The nanobody covered a surface of strands and adjoining loops, with a helix alongside, on a bacterial dinitrogenase iron-molybdenum cofactor biosynthesis domain-containing protein. This surface combined aliphatic and aromatic side chains with accessible backbone groups and several charges.

Target sequence: MKYQPVDPPRVFQVGFRAPVLLRDCARIELAPDEQVTFVTNSGAEYDVVRKDWGFYATPSLNGRLQQFGLRAVLVRNELAKFYILLVESGKEAAFQQYVEQEGLKLICWLDSTSALKRLQNLILET

Starting nanobody sequence: EVQLVESGGGLVQAGGSLRLSCAASGFTISDFQTTWYRQAPGKEREWVAAIFTDGGTVYADSVKGRFTISRDNSKNTVYLQMNSLKPEDTAVYYCNVFVNLGLGDYEEYWGQGTQVTVSS

Modelled complex:
């Protein structure tokens, strides 16, 4: 892989109601079949895998991602932009405060087999 | 429809001053963050200074105390006042507008750049 740190980081003001300075710290170029793992201070993690057609953005949502302490959730903001967010297990209350603060609509959790099968049935059988 | 046009670049001796302008059309520049970047030959593009929607400013360490970013809303223009110029400041300077989309999401718009050359 090719790692290009940005020092000092680029800064962007983001967020609507409690703006923060986002710091863009590096550019990482992965060759096909290379992986980078991202970790939190409390030990939750996920990885991104490069493929010649794109990326695996996460491990399995209802398997390894959850086993490593992250819960995927689909949200929409006030501009009708949709995001998949990864929420640390045990930090759902802090996440709910963020949802209310930023005016997000929580669409659905994507971290259980039953939720994902319901979504599949709605999309594929209609 | 959205355009950013930089101007004010040129040749100046070390210790001199220049004022760069970034004129916006098709939108109100004060609604968004504006950032000046620069790129020297053979180097990566680097940020220099930013002005936020609330008027707050931030500077890269290499220019702090020498450069000042400002905004004139009546002219829909952001400025970069560059004082005490050094040969190391020689670069193409780019204006960038950052559109906050919420969360950590954004869009960017770039001008075409203006050349600044500082001779020793």
């Amino acid at each position: 892989m090719k790692y290009q740190p940005v020092d000092p980081p680029r800064v962007f003001q983001v967020g609507f109601r409690a703006p923060v300075l986002l710091r863009d710290c590096a550019r990482i170029e992965l060759a096909p079949d290379e992986q980078v793992t991202f970790v939190t201070n409390s030990g939750a993690e996920y990885d991104v895998v490069r493929k010649d057609w794109g990326f695996y953005a996460t491990p399995s949502l209802n398997g390894r991602l959850q086993q490593f302490g992250l819960r995927a959730v689909l949200v929409r903001n006030e501009l009708a932009k949709f995001y998949i967010l990864l929420v640390e297990s045990g930090k759902e209350a802090a996440f709910q405060q963020y949802v209310e603060q930023e005016g997000l609509k929580l669409i659905c959790w994507l971290d259980s087999t039953s939720a994902l099968k319901r979504l599949q049935n709605l999309i594929l059988e209609t | 429809e959205v355009q950013l046009v930089e101007s004010g670049g040129g040749l100046v001796q070390a210790g001199g001053s220049l004022r760069l302008s970034c004129a916006a059309s098709g939108f109100t520049i004060s609604d968004f963050q504006t950032t000046w970047y620069r790129q020297a030959p053979g180097k990566e593009r680097e940020w220099v200074a930013a002005i936020f929607t609330d008027g707050g400013t931030v500077y890269a360490d290499s220019v702090k105390g020498r450069f000042t970013i400002s905004r004139d809303n009546s002219k829909n223009t952001v400025y970069l006042q560059m004082n005490s110029l050094k040969p190391e400041d020689t670069a193409v300077y780019y204006c960038n507008v950052f559109v906050n989309l919420g969360l950590g999401d954004y869009e960017e718009y770039w001008g075409q750049g203006t050349q600044v050359t500082v001779s020793s």

All complexes were modeled, and the binding outcomes were predicted from them rather than measured. Numbering is sequential along each chain and follows no antibody scheme. Each candidate was made from the running best, initially the starting nanobody.

## Candidate 1: Q33M

Q33M replaced the binder's CDR1 Gln33, which hydrogen-bonded to the backbone of target Val11 and Gln13. The predicted consequence was weaker binding, and the mutation was dropped. The complex could not be modeled reliably, but methionine lacks glutamine's amide, so the loss of those bonds was a likely cause.

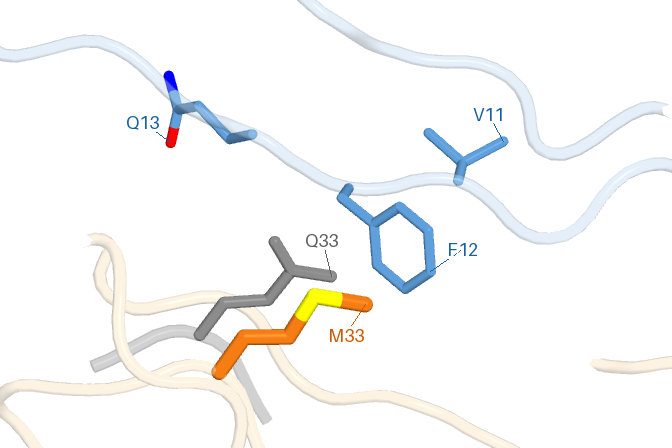
Q33M beside target Val11, Phe12 and Gln13, with the old side chain gray, the new one orange and target residues blue. Throughout, dashed lines are the polar contacts of just the one model drawn; the text goes by what most predictions agree on, which may be fewer bonds.

## Candidate 2: L101S

L101S changed the binder's CDR3 Leu101, whose backbone hydrogen-bonded to target Asn77. Relative to the running best, it was predicted to strongly disfavor complex formation, and leucine stayed. No dependable binding geometry emerged. Because serine offers the same backbone groups, leucine's nonpolar bulk probably mattered.

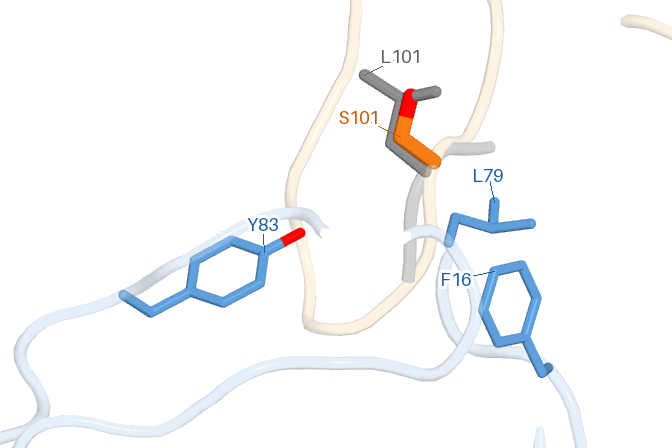
L101S near target Phe16, Leu79 and Tyr83.

## Candidate 3: N100G

N100G removed a CDR3 side chain that rested against target Val14 and Phe16 and hydrogen-bonded to the Gly15 backbone. Afterward, the binder was expected to hold the target more loosely than the running best, so asparagine was retained. The binder's placement was uncertain, but glycine presumably sacrificed those contacts and loosened the loop.

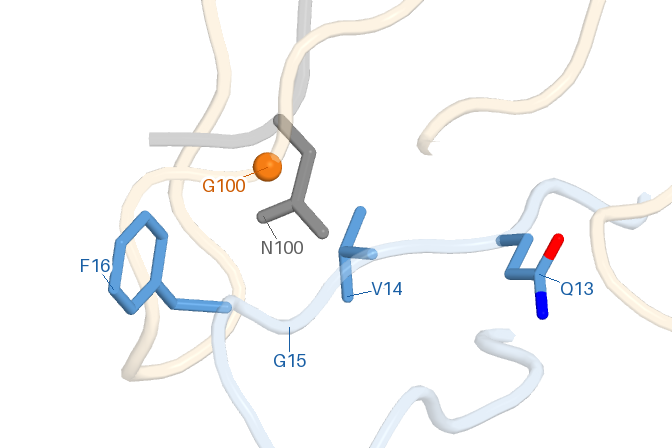
N100G with target Gln13, Val14, Gly15 and Phe16.

## Candidate 4: D54S/L101Q/G104Y

D54S/L101Q/G104Y altered CDR2 and CDR3. Binder Asp54 had grazed target Gln13, the binder's Leu101 backbone had bonded to target Asn77, and binder Gly104 had brushed target Val14 and Leu22. Predicted binding trailed that of the running best, and the set was discarded. Without a trustworthy model, no mutation could be singled out, although a polar residue at position 101 echoed L101S.

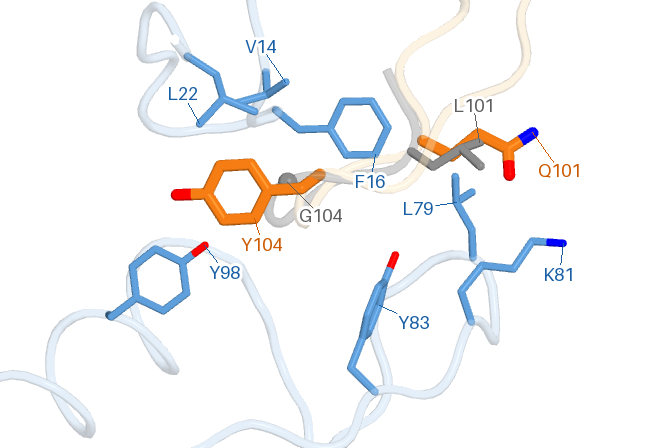
L101Q/G104Y among target Val14, Phe16, Leu22, Leu79 and Tyr83.

## Candidate 5: L103I

L103I replaced the binder's CDR3 Leu103, which lay against target Asn77, Tyr83, Leu85 and Leu104 and shared a backbone-to-backbone hydrogen bond with target Gly15. Predicted binding held about level, leaving the running best unchanged.

Isoleucine kept that bond and the packing against target Tyr83 and Leu104. Elsewhere, binder Tyr106 gained target Phe12, while binder Phe98 lost target Val14. The site apparently tolerated another hydrophobic shape.

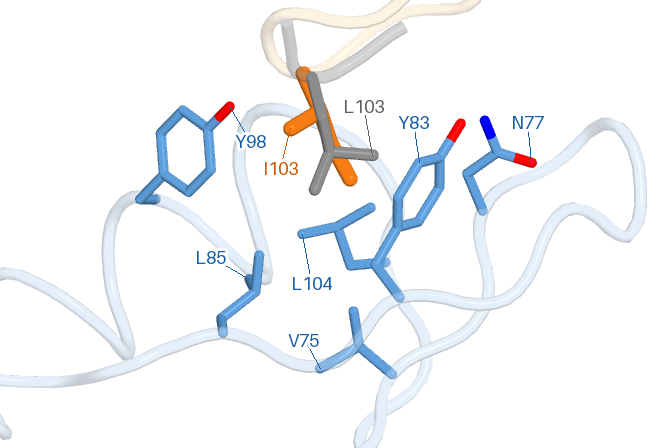
L103I among target Asn77, Tyr83, Leu85 and Leu104.

## Candidate 6: Y106R

Y106R replaced a CDR3 tyrosine that only skimmed target Arg10 and Phe12. Relative to the running best, it appeared in the predictions to favor complex formation and was carried forward.

The arginine packed against target Phe12, and binder Phe98 gained contact with target Gln13. Arginine's long chain and flat, charged tip suit aromatic rings, which may have outweighed repulsion from the nearby target Arg10.

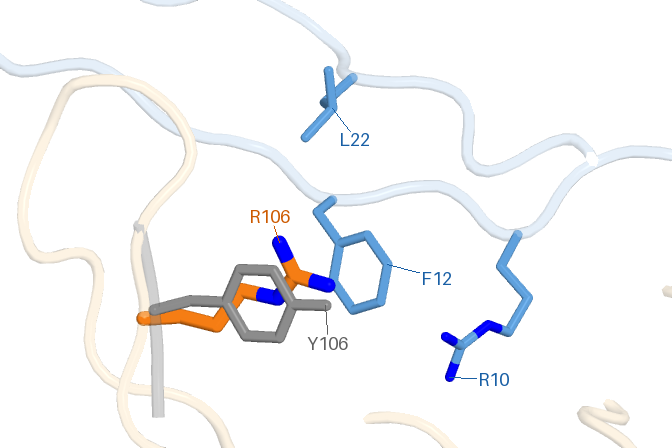
Y106R with target Arg10, Phe12 and Leu22.

## Candidate 7: F98M

F98M changed the binder's CDR3 Phe98, then in contact with target Phe12 and Gln13. After this mutation, the binder was predicted to grip more tightly than the running best and took its place. Methionine contacted target Phe12 and Val14, suggesting that a slimmer side chain fitted this strand more easily than a rigid ring.

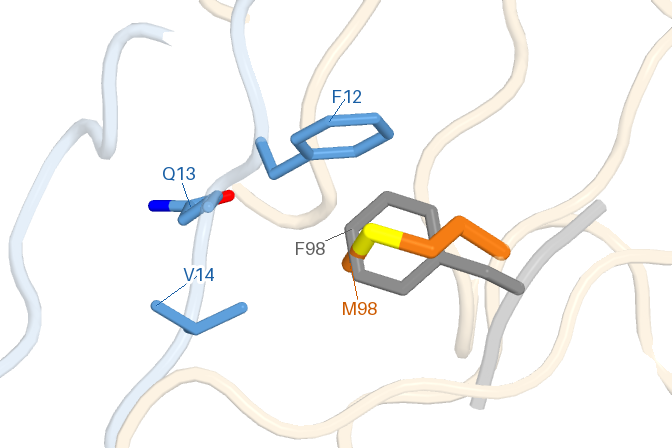
F98M beside target Phe12, Gln13 and Val14.

## Candidate 8: G102S/R106F/E108N

G102S/R106F/E108N fell entirely within CDR3. Binder Gly102 had lightly touched target Gly15, Phe16, Asn77 and Tyr83. Binder Arg106 had lain against target Phe12 near Arg10, and binder Glu108 had grazed that same pair. Computed binding fell far behind that of the running best, and none of the mutations was kept.

The resulting contacts could not be assigned with confidence. Losing the favorable arginine, a flexible glycine or an acid near target Arg10 could each have contributed.

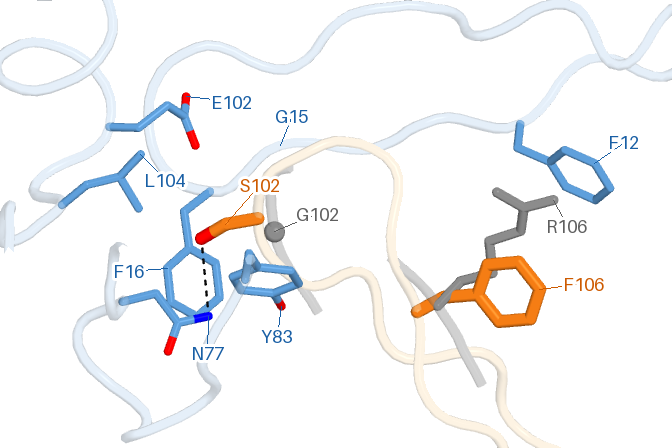
G102S/R106F near target Phe12, Gly15, Phe16, Asn77 and Tyr83.

## Candidate 9: V58L/L103M/G104V

Before V58L/L103M/G104V, the binder's CDR2 Val58 had no persistent target contact. Binder Leu103 bonded to the target's Gly15 backbone and lay against its Tyr83 and Leu85, while binder Gly104 skimmed target Val14 and Leu22. The combined effect was improved predicted binding, and all three mutations were adopted.

Binder Leu58 reached target Val11. Binder Met103 kept leucine's contacts, added target Leu104 and hydrogen-bonded through its backbone to target Glu102, while binder Val104 made only glancing contacts. Binder Leu101 also met target Leu79, and binder Glu108 formed a salt bridge with target Arg10. Broader nonpolar packing plausibly helped, but the credit could not be divided.

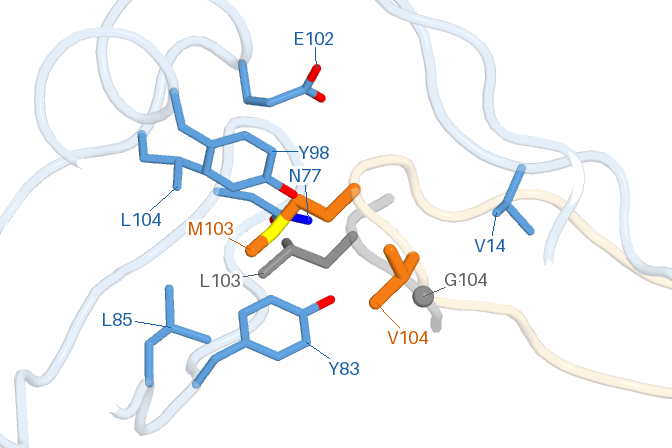
L103M/G104V among target Val14, Tyr83, Leu85, Glu102 and Leu104.

## Candidate 10: E107I

E107I replaced a CDR3 glutamate that formed a salt bridge with target Lys81. Compared with the running best, it was predicted to favor complex formation and was retained.

Isoleucine made no lasting target contact, and binder Phe52 lost its packing against target Val11, so the contacts did not explain the gain. One possibility was that the beta-branched residue steadied the loop's conformation.

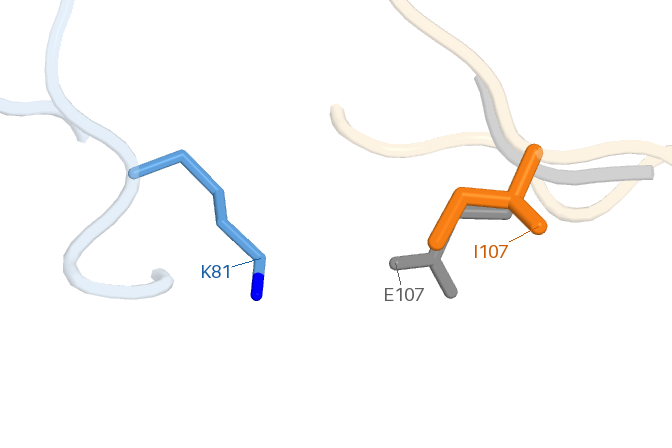
E107I with target Lys81.

## Candidate 11: E108G

E108G removed a binder side chain that paired with target Arg10 and leaned on Phe12. The binder was then expected to hold on about as tightly as the running best, and glutamate stayed.

Glycine had no consistent partner. Binder Glu44 gained a salt bridge with target Arg27, binder Thr53 bonded to target Gln13, binder Phe52 traded target Leu21 for Val11, and binder Trp47 lost its bond to target Pro9. These shifts may have offset the missing charge pair.

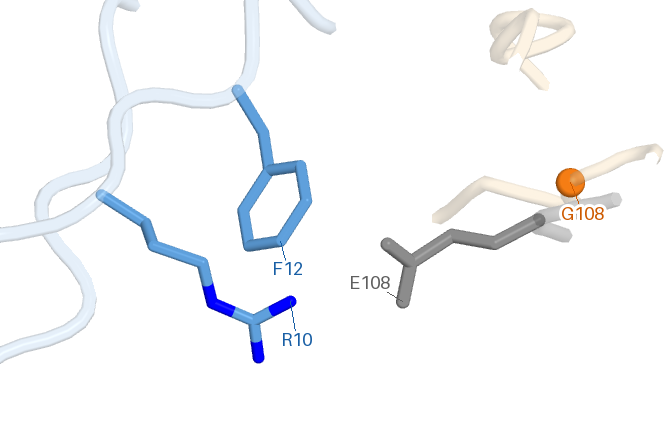
E108G beside target Arg10 and Phe12.

## Candidate 12: V104G

V104G reverted binder Val104, which by now rested on target Leu22. The variant's predicted binding lagged behind that of the running best, so valine remained.

Glycine only brushed target Val14 and Leu22. Although binder Arg106 gained a salt bridge with target Asp24, binder Asn100 lost target Phe16, and binder Met103 lost its backbone bond to target Gly15. Valine thus seemed to contribute in its own right, perhaps by seating the loop.

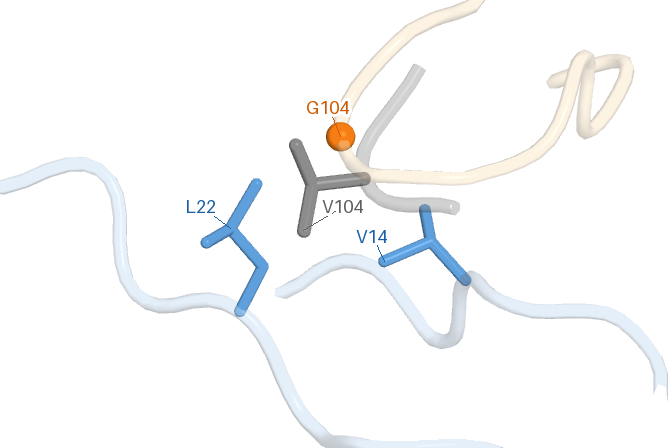
V104G with target Val14 and Leu22.

## Candidate 13: L101E

L101E placed a charge at binder Leu101, which contacted target Lys81 and bonded through its backbone to target Asn77. The result was much weaker predicted binding, and the mutation was rejected.

Glutamate kept the backbone bond and touched target Leu79 but formed no salt bridge with Lys81. Binder Thr53 and Met103 gained contacts, whereas binder Met98 lost target Val14 and binder Asn100 lost packing against target Gly15 and Phe16. As with serine, a polar group probably suited these largely nonpolar surroundings poorly.

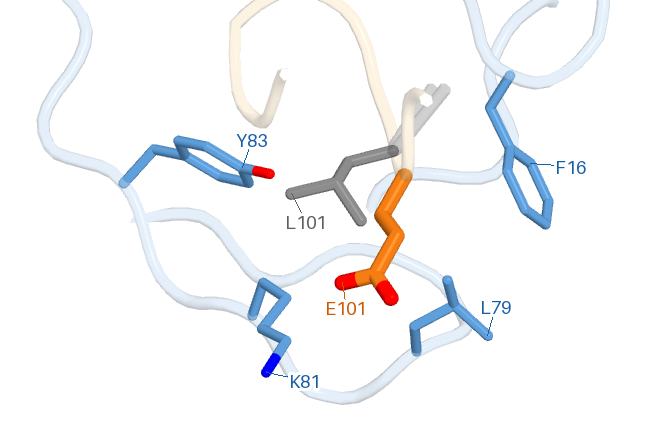
L101E among target Phe16, Leu79, Lys81 and Tyr83.

## Candidate 14: G102H

G102H added a side chain at binder Gly102, which had scarcely contacted target Gly15 and Phe16. Relative to the running best, it was computed to disfavor complex formation sharply, and glycine was kept.

Histidine packed against target Phe16 and Leu79, but binder Asn100 lost its packing against target Gly15. The loop may have needed glycine's small size or backbone freedom, consistent with the earlier set containing G102S.

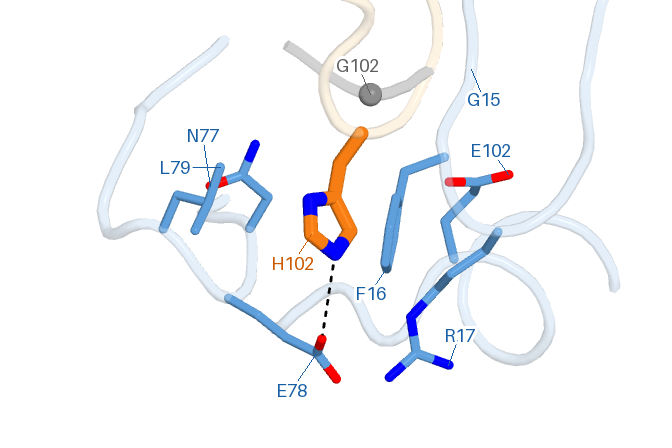
G102H near target Gly15, Phe16, Asn77 and Leu79.

## Candidate 15: M98A

M98A shortened binder Met98, which spanned target Phe12, Gln13 and Val14. The resulting binder was predicted to hold the target more tightly than the running best, and the mutation was kept.

Alanine retained only the Phe12 contact, while binder Arg106 gained a salt bridge with target Asp24. The progression from phenylalanine through methionine to alanine suggested that less bulk here let neighboring residues settle.

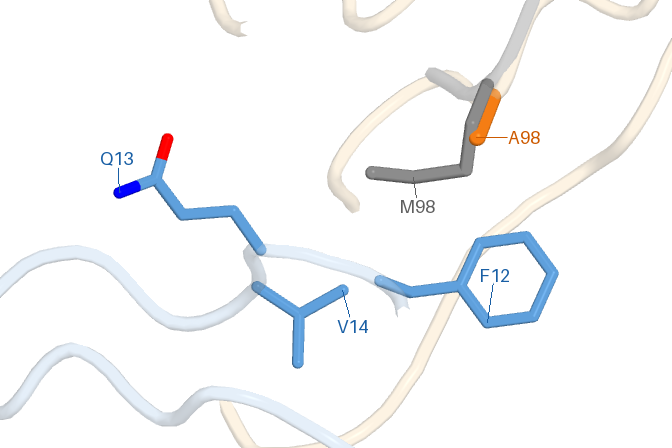
M98A beside target Phe12, Gln13 and Val14.

## The final design and the target's preferences

Candidate 15 was the overall best. It carried V58L/F98A/L103M/G104V/Y106R/E107I, had a confidently modeled interface and was predicted to bind far better than the starting nanobody.

Final sequence: EVQLVESGGGLVQAGGSLRLSCAASGFTISDFQTTWYRQAPGKEREWVAAIFTDGGTLYADSVKGRFTISRDNSKNTVYLQMNSLKPEDTAVYYCNVAVNLGMVDRIEYWGQGTQVTVSS

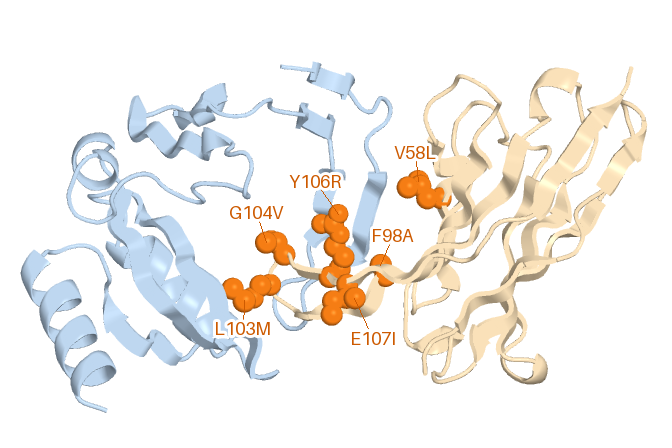
The final complex, with the target pale blue, the binder pale orange and side chains that differ from the start as orange spheres.

The predictions favored amides at binder positions 33 and 100 to hydrogen-bond with the target's backbone. Around these, they favored nonpolar CDR3 residues: leucine at 101, valine at 104 and a medium-sized hydrophobic side chain at 103 against target Tyr83. Arginine suited position 106, beside target Phe12 and Asp24. Binder Tyr37, Trp47, Phe52 and Asp105 also carried the interface but were never varied, and Leu58 was tested only in combination.

Elsewhere in the binder, the predictions preferred alanine at 98, glycine at 102 and isoleucine over glutamate at 107, while the salt bridge at 108 appeared dispensable. They argued against removing either amide, placing polar residues at 101 or adding bulk at 98 or 102, even where the larger side chain touched more of the target.